# Antibody replacements against a DUF3883 domain-containing protein

The target is a DUF3883 domain-containing protein, shown here as what may be one domain of it: SENESNFGFPDYETRKKIEDAAVAYVRQHYQGLGYRVDSKETQNVGYDLEVADSSTGEIVGRVEVKGTSQQVPAFYITRNERSSAQVLDAWKLAIVTNAIDEPTMQILSADEMEAAFEFTEIAWRCLPR

The starting design is an antibody Fv, with its VH and VL chains: VH: EVQLQQSGPELVKPGASVKMSCKASGYTIDKSFLHWVKQKPGQGLEWIGYIYASFGVIKYNEKFKGKATLTSDKSSSTAYMELSSLTSEDSAVYYCARLSDEDYWGQGTLVTVSA VL: DIVMTQSPATLSVTPGDRVSLSCRASQSIINRLHWYRQKSHESPRLLIKYASTLVSGIPSRFSGSGSGSDFTLSINSVEPEDVGVYYCQNSLFGLATFGSGTKLEIK

Folding the sequences together gives this model.
């Protein structure tokens, strides 16, 4: 069943391969539309790609990319990433499914992400007795 | 270019149902939020609900639960809204739209409920 | 439920006037507030998104301000073409709740 991957996290090498494929796909999409696309992955800014209008320089997207090798558009997001989505101008989520094979993509604003997905925390809350 | 083309005006009798359409071009209709908005003559905009078909997400303004039904068809790139048990209070222009960060509105469908 | 309250309901002005339209949310919506203008017999048109970002193609006499629950649309020199009804719209959590509108008229 396709749901067996939902019980655990892929190893680092597999996750990186999927991530790199997803980012490349999103970059190519925006470049194909004539936008300037800059990688921000190494600049500690809280998103992966910066998309700008080539003629005006206006930032039209601060894109966080989430990739999966599956067809189901499920992803993991940190609390900090989710919080940053609420305050960054022009923030977008790009979800890339089938990232390694024949990728497809959906793009959502922060509010659309909150409306479309259920968020399940996967950490323990520890209280004194 | 994103465009939303709505079906033509409807003249219907009280108690009947009407189903109107909103055809999208320039994007895949099931992969975005599509909102529906009511406007009675001379009155304000009233949100009916939205559909995001590929995620299976539909939400209605409580006032319109049981009155409006939202569906879509990916193969024809068309969204639909059906209004049931029509009364004169349902006479209005109805818009489909992509909102907020975007500005795409259909031209509106006029529904007139008349005996 | 977030309620959007607009004031005044009607504003009658002379061309060249500076005007301000108010929109209040019943709870904080951060900056998820958008302004539309609807001219007679037309679909609404987006003017300002995210409280203060002017939409491309909209004249610079329009500006937006505010955050949290209190928002203002300003027109620094009203022109006859600005006649219409102005709506604020909340988009927090993907919703699309509209205020009741402010009708702008020329005296």
């Amino acid at each position: 069943s396709e749901n067996e991957s939902n019980f655990g996290f892929p190893d680092y090498e597999t996750r990186k391969k999927i991530e790199d494929a997803a980012v490349a796909y999103v970059r190519q999409h925006y470049q194909g539309l004539g936008y300037r696309v800059d990688s921000k992955e190494t600049q500690n800014v809280g998103y992966d790609l910066e998309v700008a209008d080539s003629s005006t320089g206006e930032i039209v997207g601060r894109v966080e990319v989430k990739g999966t090798s599956q067809q189901v558009p499920a992803f993991y997001i940190t609390r900090n990433e989710r919080s940053s989505a609420q305050v960054l101008d022009a923030w977008k989520l790009a979800i890339v499914t089938n990232a390694i094979d024949e990728p497809t993509m959906q793009i959502l604003s922060a509010d659309e992400m909150e409306a479309a997905f259920e968020f399940t925390e996967i950490a323990w809350r520890c209280l004194p007795r | 270019e994103v465009q939303l083309q709505q079906s033509g005006p409807e003249l219907v009798k009280p108690g009947a149902s009407v189903k109107m359409s909103c055809k999208a071009s320039g994007y895949t209709i099931d992969k975005s939020f599509l909102h529906w908005v009511k406007q009675k003559p001379g009155q304000g905009l009233e949100w009916i609900g939205y559909i995001y078909a590929s995620f299976g997400v539909i939400k209605y303004n409580e006032k319109f639960k049981g009155k409006a039904t939202l569906t879509s068809d990916k193969s024809s790139s068309t969204a639909y809204m059906e209004l049931s048990s029509l009364t004169s209070e349902d006479s209005a222009v109805y818009y489909c739209a992509r909102l907020s960060d975007e500005d795409y509105w259909g031209q509106g469908t006029l529904v007139t409920v008349s005996a | 439920d977030i309620v959007m309250t607009q004031s005044p309901a009607t504003l009658s002005v002379t061309p060249g006037d500076r005007v301000s339209l108010s929109c209040r949310a019943s709870q904080s919506i951060i900056n998820r507030l958008h302004w539309y203008r609807q001219k007679s017999h037309e679909s609404p048109r987006l003017l300002i998104k995210y409280a203060s970002t002017l939409v491309s193609g909209i004249p610079s006499r329009f500006s937006g301000s505010g955050s949290g629950s209190d928002f203002t649309l300003s027109i620094n020199s009203v022109e006859p073409e600005d006649v219409g009804v102005y709506y604020c719209q909340n988009s927090l959590f993907g919703l699309a709740t509209f205020g009741s509108g402010t009708k702008l008229e020329i005296k």

All structures and outcomes here are computed, not measured: each effect rests on how favorably a structure prediction model rates the interface. Residues are numbered sequentially along each chain as shown.

## VH K31->L with VL L92->H

What happens when the starting design takes two replacements together, K31->L in CDR-H1 of VH and L92->H in CDR-L3 of VL?

The new design is expected to be a stronger binder, and it becomes the best design so far. VH K31 lies against the target's Q106, a strand residue, and L31 covers both Q106 and its neighbor T104. VL position 92 sits at the edge of the target's D111, with only slight contact before and after. Nearby, VH Y52 gains contact with the target's L108 and A116. A likely reason is that an uncharged side chain suits Q106 better than a lysine with no acidic partner there, but the two replacements are not separated, so neither can claim the gain.

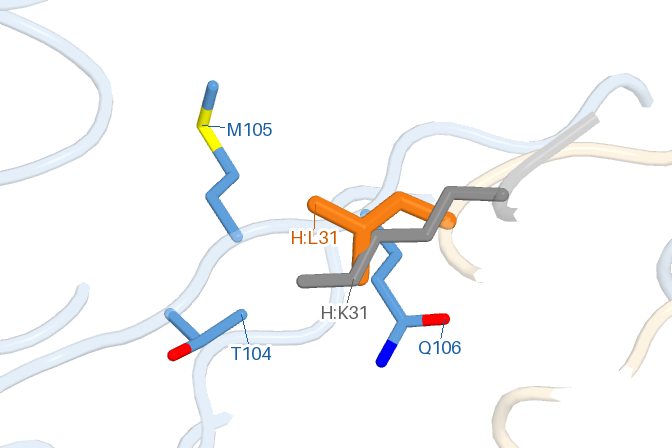
VH K31->L, with the old side chain in gray, the new one in orange and the target's T104, M105 and Q106 in blue. Only one of the repeated predictions is pictured each time, with dashes for its possible hydrogen bonds; the text goes by what most predictions agree on, which may be fewer bonds.

## VH L31->I with VL R32->H

Starting from that design, what do L31->I in CDR-H1 of VH and R32->H in CDR-L1 of VL do as a pair?

Together they are expected to make little difference, so the best design so far stays as it is. VH I31 still packs against the target's Q106 but lets go of T104. VL R32 forms a salt bridge with the target's D111 and a hydrogen bond to the backbone of Q86. H32 keeps the bond to that backbone and makes a hydrogen bond to D111 in place of the salt bridge. Histidine probably stands in well enough because it too can hydrogen-bond to an acid, though a small loss at one position could be hiding a small gain at the other.

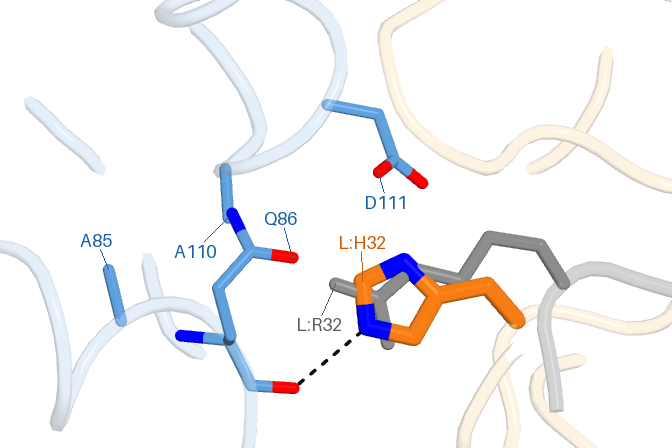
VL R32->H beside the target's A85, Q86, A110 and D111.

## VH Y52->D with VH D101->Q

What if the best design so far changes at two VH loops at once, with Y52->D in CDR-H2 and D101->Q in CDR-H3?

This design is expected to be a far weaker binder, and it is set aside. Y52 hydrogen-bonds to the target's Q106 and lies against L108 and A116, while D101 forms a salt bridge with the target's K92. The model does not place the altered design reliably, so its new contacts cannot be read. The chemistry suggests why: aspartate lacks tyrosine's broad aromatic surface, and neutral glutamine cannot pair with the charge on K92. How the damage divides between the two positions remains unknown.

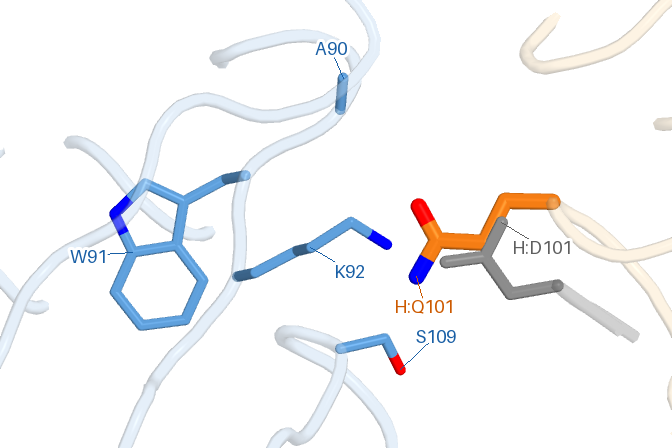
VH D101->Q beside the target's A90, W91, K92 and S109.

## VL S91->D

How does the best design so far respond to a single replacement in CDR-L3 of VL, S91->D?

It is expected to be hurt severely, and the serine stays. S91 makes only glancing contact with the target's D111, a helix residue. With D91 in its place, the predicted complex loses a dependable arrangement, so no new contact can be described. The probable cause is charge: the replacement puts a second acid close to the target's own. A position with little contact of its own can still be sensitive to what is placed there.

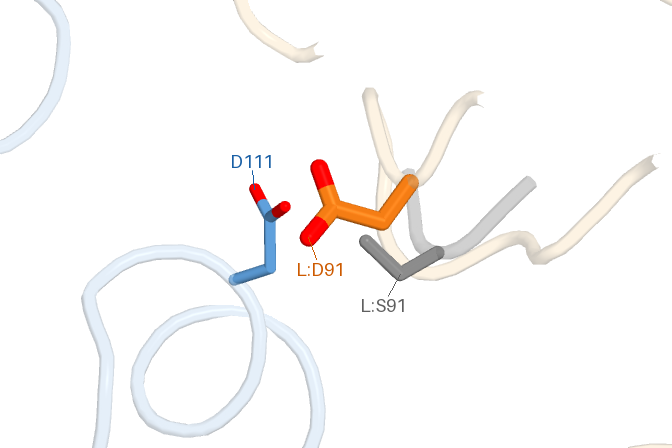
VL S91->D beside the target's D111.

## VH F55->I

In CDR-H2 of VH, what follows from F55->I alone?

The replacement is expected to help, and the design carrying I55 becomes the best design so far. F55 packs against the target's P73, I95, Q106 and F117. I55 keeps P73 and F117, gives up I95 and Q106, and settles on A116. The side chain is smaller and has fewer neighbors, so the number of contacts does not account for the gain. One possibility is that a compact, nonpolar side chain suits this patch of proline, alanine and phenylalanine better than a bulky ring.

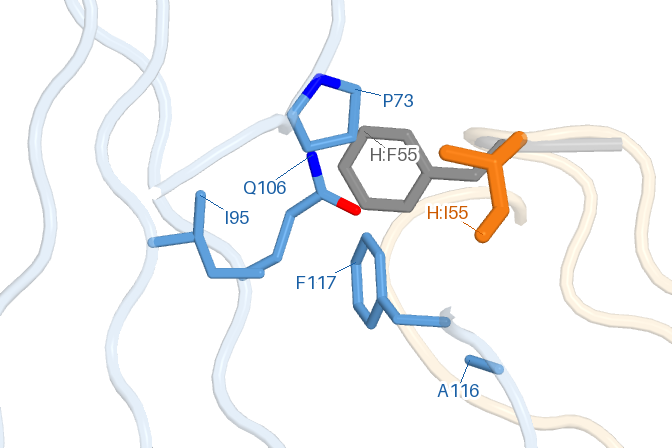
VH F55->I beside the target's P73, I95, Q106, A116 and F117.

## VH I55->M with VL G94->D

Can the best design so far accept I55->M in CDR-H2 of VH together with G94->D in CDR-L3 of VL?

The pair is expected to give a weaker binder, so neither replacement is kept. VH M55 touches the same target residues as I55, namely P73, A116 and F117, and these contacts offer no explanation for the loss. VL G94 lies at the margin of the target's D111 and A115, and D94 has no lasting contact with the target. An added acid near D111 is a plausible source of trouble, but the flexible methionine could also contribute, and this design cannot tell them apart.

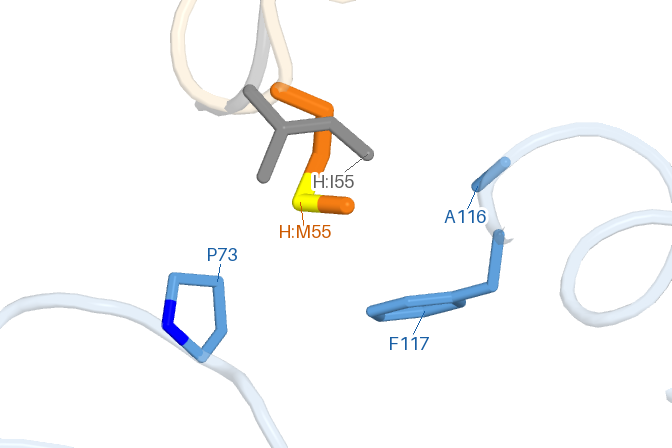
VH I55->M beside the target's P73, A116 and F117.

## VH F33->Y

What does a single added hydroxyl group do in CDR-H1 of VH, with F33->Y?

It is expected to hurt badly, and F33 stays in the best design so far. The phenylalanine packs against E112, A115 and A116 on one of the target's helices. With tyrosine there, the model no longer settles on a trustworthy placement, so the fate of those contacts is unclear. The two side chains differ only by the hydroxyl, which suggests that this spot, lined partly by alanines, has no good place for the extra polar group.

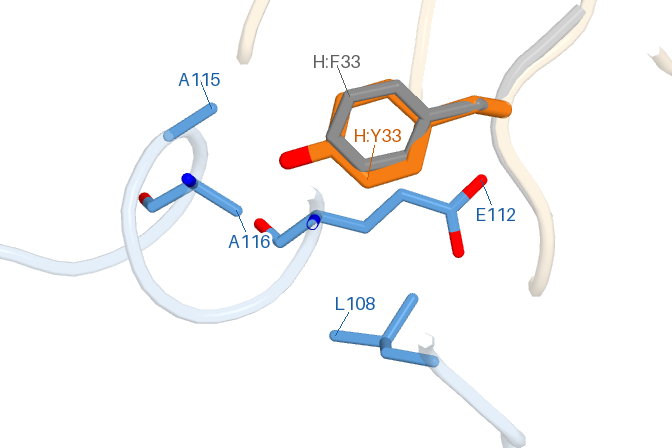
VH F33->Y, with the variant laid onto the earlier design's pose, beside the target's L108, E112, A115 and A116.

## VH L31->F

Back at position 31 in CDR-H1 of VH, what does L31->F do by itself?

Very little: the design is expected to bind about as well as before, and L31 remains. The leucine packs against the target's Q106, and the phenylalanine covers Q106 and also reaches T104. The additional contact brings no predicted benefit. Both side chains are nonpolar, which may be what matters most here, with the exact shape being secondary.

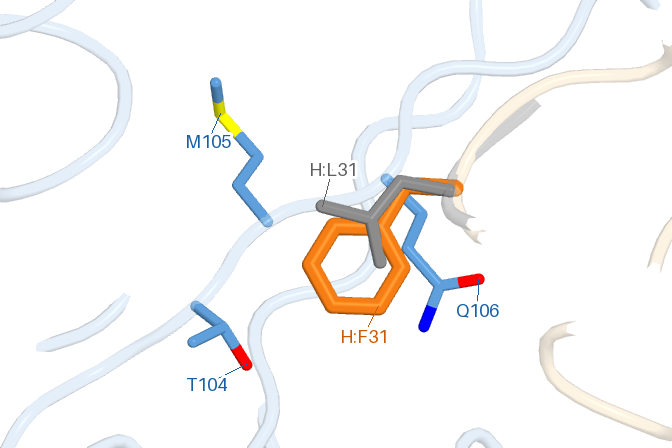
VH L31->F beside the target's T104, M105 and Q106.

## VH L31->F with VH V57->T

Does the picture change when L31->F is joined by V57->T, in CDR-H2 of VH?

Hardly at all; this design is expected to match the best design so far, which is left unchanged. F31 again lies against the target's T104 and Q106. V57 packs against the target's A116, whereas T57 only grazes it. Since L31->F is also about neutral alone, the added V57->T appears to cost little. Threonine is close to valine in size, which may be why the more polar side chain is tolerated.

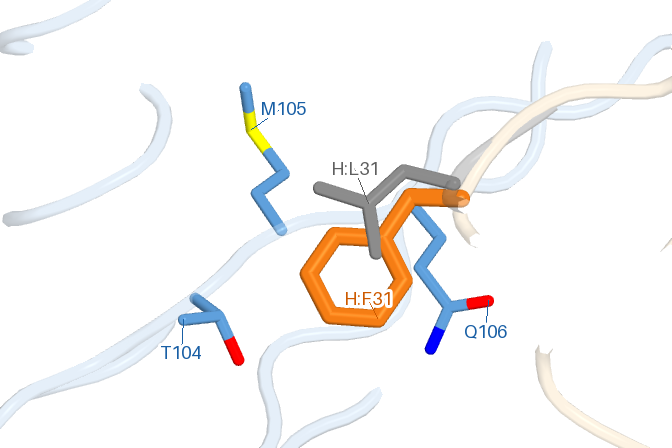
VH L31->F, from the design that also carries VH V57->T, beside the target's T104, M105 and Q106.

## VH F33->I

If position 33 in CDR-H1 of VH stays nonpolar but loses its ring, through F33->I, what is the result?

The design is expected to be a weaker binder, and F33 is retained. The phenylalanine touches the target's E112, A115 and A116, but isoleucine keeps only E112. In VL, the hydrogen bond from H92 to the target's D111 disappears while S91 gains one to the same residue. The clearest loss is the packing on the two alanines, presumably because isoleucine is smaller and lacks the flat aromatic face.

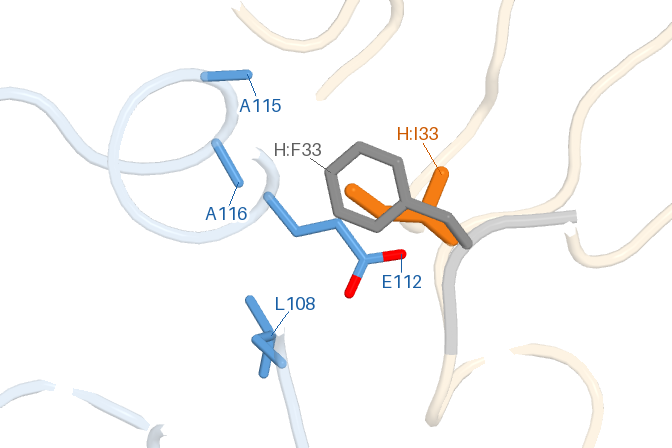
VH F33->I beside the target's L108, E112, A115 and A116.

## VH L31->K with VL F93->G

What comes of putting a lysine at VH position 31, L31->K, along with F93->G in CDR-L3 of VL?

The combination is expected to hurt, and the best design so far keeps L31 and F93. K31 packs against the target's T104 and Q106, more than L31 does, so contact at this position does not explain the decline. VL position 93 only brushes the target's D111 and A115 with either residue, but the neighboring H92 loses its hydrogen bond to D111. Glycine's extra flexibility may disturb that loop, and the lysine's charge may be unwelcome. The two effects are not isolated.

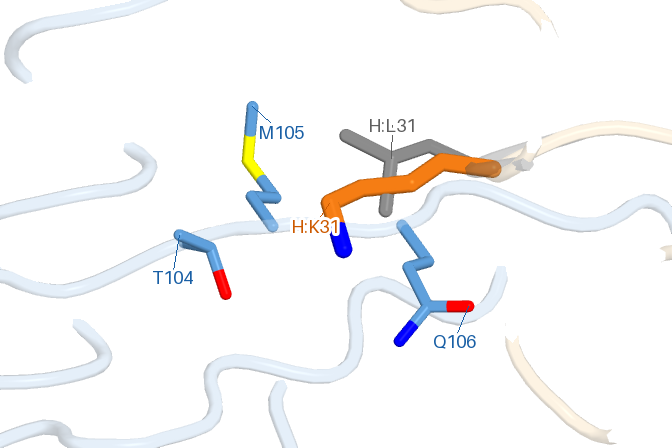
VH L31->K beside the target's T104, M105 and Q106.

## VH D30->S

What does removing a negative charge from CDR-H1 of VH achieve, with D30->S?

Nothing noticeable: the design is expected to perform about the same, and D30 stays. Neither the aspartate nor the serine has a lasting contact with the target. The position probably sits too far from the target's surface for this change of charge to matter much.

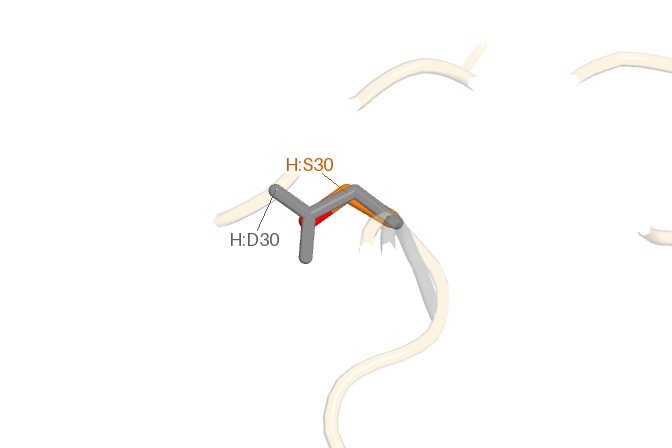
VH D30->S, with no target residue close enough to be drawn.

## VL G94->R

Position 94 in CDR-L3 of VL returns, now with a long, positively charged side chain: what does G94->R do?

It is expected to weaken binding, so the glycine stays. This happens even though R94 makes new contacts, packing against the target's E114 and A115 and hydrogen-bonding to the backbone of E114, where G94 barely meets D111 and A115. Elsewhere, VH I55 loses the target's F117 and VL H92 loses its hydrogen bond to D111. The bulk of arginine may force small shifts that cost more than its own contacts return.

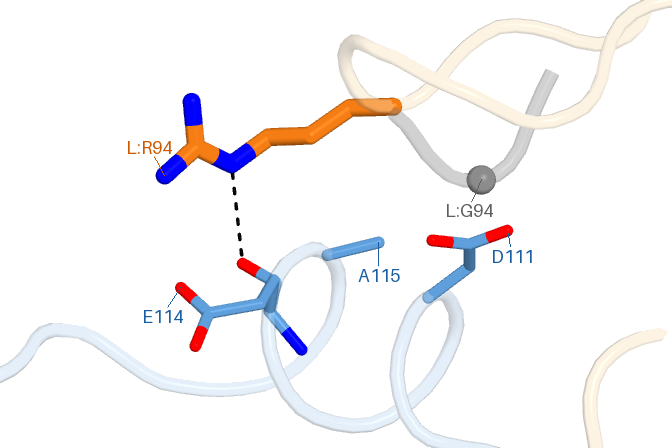
VL G94->R beside the target's D111, E114 and A115.

## VH I55->Y with VH V57->L

How does CDR-H2 of VH fare when both I55->Y and V57->L are made?

Worse, by prediction: the design is expected to be a weaker binder, and I55 and V57 remain. Y55 still reaches the target's P73 and F117 and adds V72, but it gives up A116. L57 packs against A116 just as V57 does. The larger, more polar tyrosine may suit this nonpolar patch less well than isoleucine, although the leucine's share in the loss is not known.

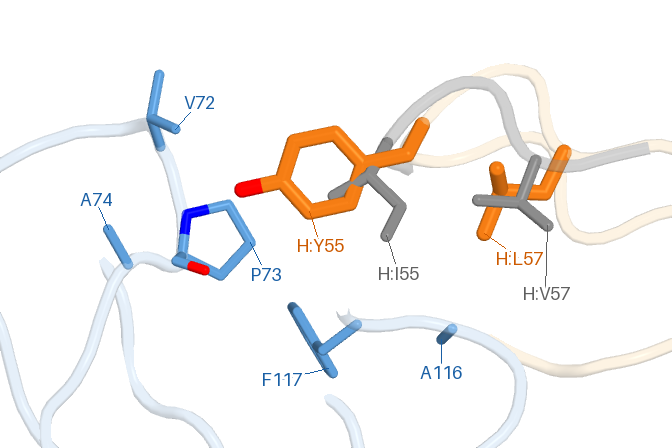
VH I55->Y and V57->L beside the target's V72, P73, A74, A116 and F117.

## VH D30->Y

Could a large aromatic side chain at position 30 in CDR-H1 of VH, D30->Y, find something to hold?

It is expected to change almost nothing, and the best design so far keeps D30. Like the aspartate, Y30 has no stable contact with the target. Even with a much larger side chain, this position seems to remain outside the interface.

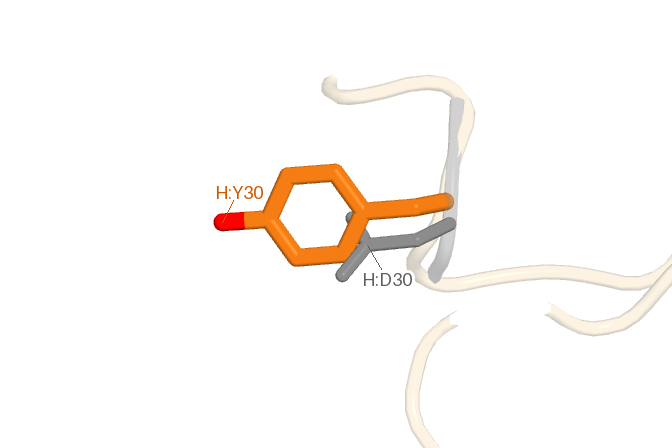
VH D30->Y, with no target residue close enough to be drawn.

## VH Y52->A with VL S91->T

What if Y52->A in CDR-H2 of VH is paired with S91->T in CDR-L3 of VL?

The resulting design is expected to be a far weaker binder, and it is not carried forward. Y52 hydrogen-bonds to the target's Q106 and packs against L108 and A116; A52 keeps none of this. VH I55 also loses A116. VH L31 gains contact with the target's M105 and a backbone-to-backbone hydrogen bond with I107, but this does not make up for the loss. VL T91 touches D111 as lightly as S91 did. The contacts therefore point to the missing tyrosine, whose ring and hydroxyl alanine cannot replace, though the VL change is not ruled out.

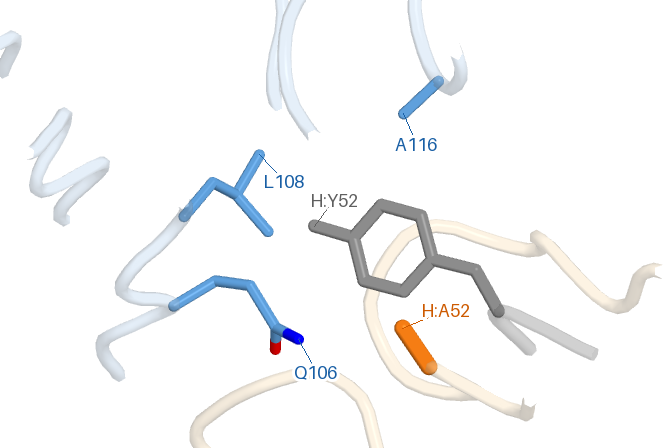
VH Y52->A beside the target's Q106, L108 and A116.

## The best design overall

The best design combines K31->L and F55->I in VH with L92->H in VL, and is expected to be a far stronger binder than the starting design: VH: EVQLQQSGPELVKPGASVKMSCKASGYTIDLSFLHWVKQKPGQGLEWIGYIYASIGVIKYNEKFKGKATLTSDKSSSTAYMELSSLTSEDSAVYYCARLSDEDYWGQGTLVTVSA VL: DIVMTQSPATLSVTPGDRVSLSCRASQSIINRLHWYRQKSHESPRLLIKYASTLVSGIPSRFSGSGSGSDFTLSINSVEPEDVGVYYCQNSHFGLATFGSGTKLEIK

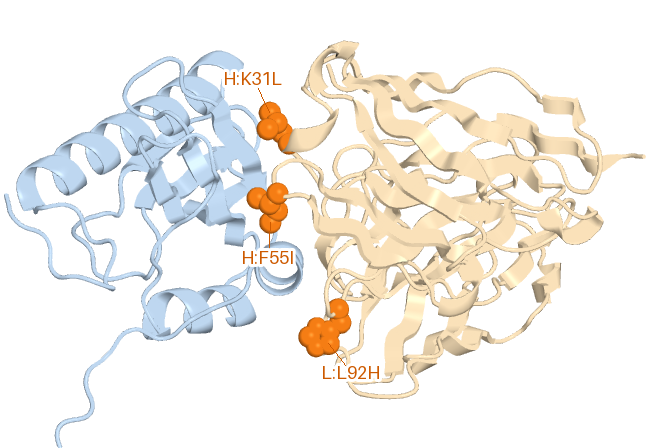
The whole final complex, with the target in pale blue, the binder in pale orange and the side chains that differ from the start as orange spheres.

## What this target wants from a binder

The predictions favor a VH that covers the target's alanine-bearing helix and the strand beside it. At VH 33 they favor phenylalanine: tyrosine's hydroxyl and isoleucine's smaller shape both hurt. At VH 52 they favor tyrosine, which meets Q106, L108 and A116, though both attempts to replace it came with a second change.

VH 55 favors a compact nonpolar side chain against P73, A116 and F117. Isoleucine improves on phenylalanine, while methionine and tyrosine do worse in combinations. VH 31 favors an uncharged, nonpolar residue near Q106, with leucine and phenylalanine about equal; lysine is on the losing side twice, each time alongside another change. VH 57 tolerates valine or threonine near A116, and VH 30 seems free to vary.

Charge needs care. An acid at VH 101 pairs with the target's K92, though its value is not tested alone. Near the target's D111, VL 32 favors a side chain that can bond to an acid, such as arginine or perhaps histidine, and H92 can contribute a hydrogen bond. An acid at VL 91 is best avoided. VL 94 favors glycine: arginine hurts despite its added contacts, and aspartate appears in a weaker pair. New contacts are worth having only if they leave the existing ones undisturbed.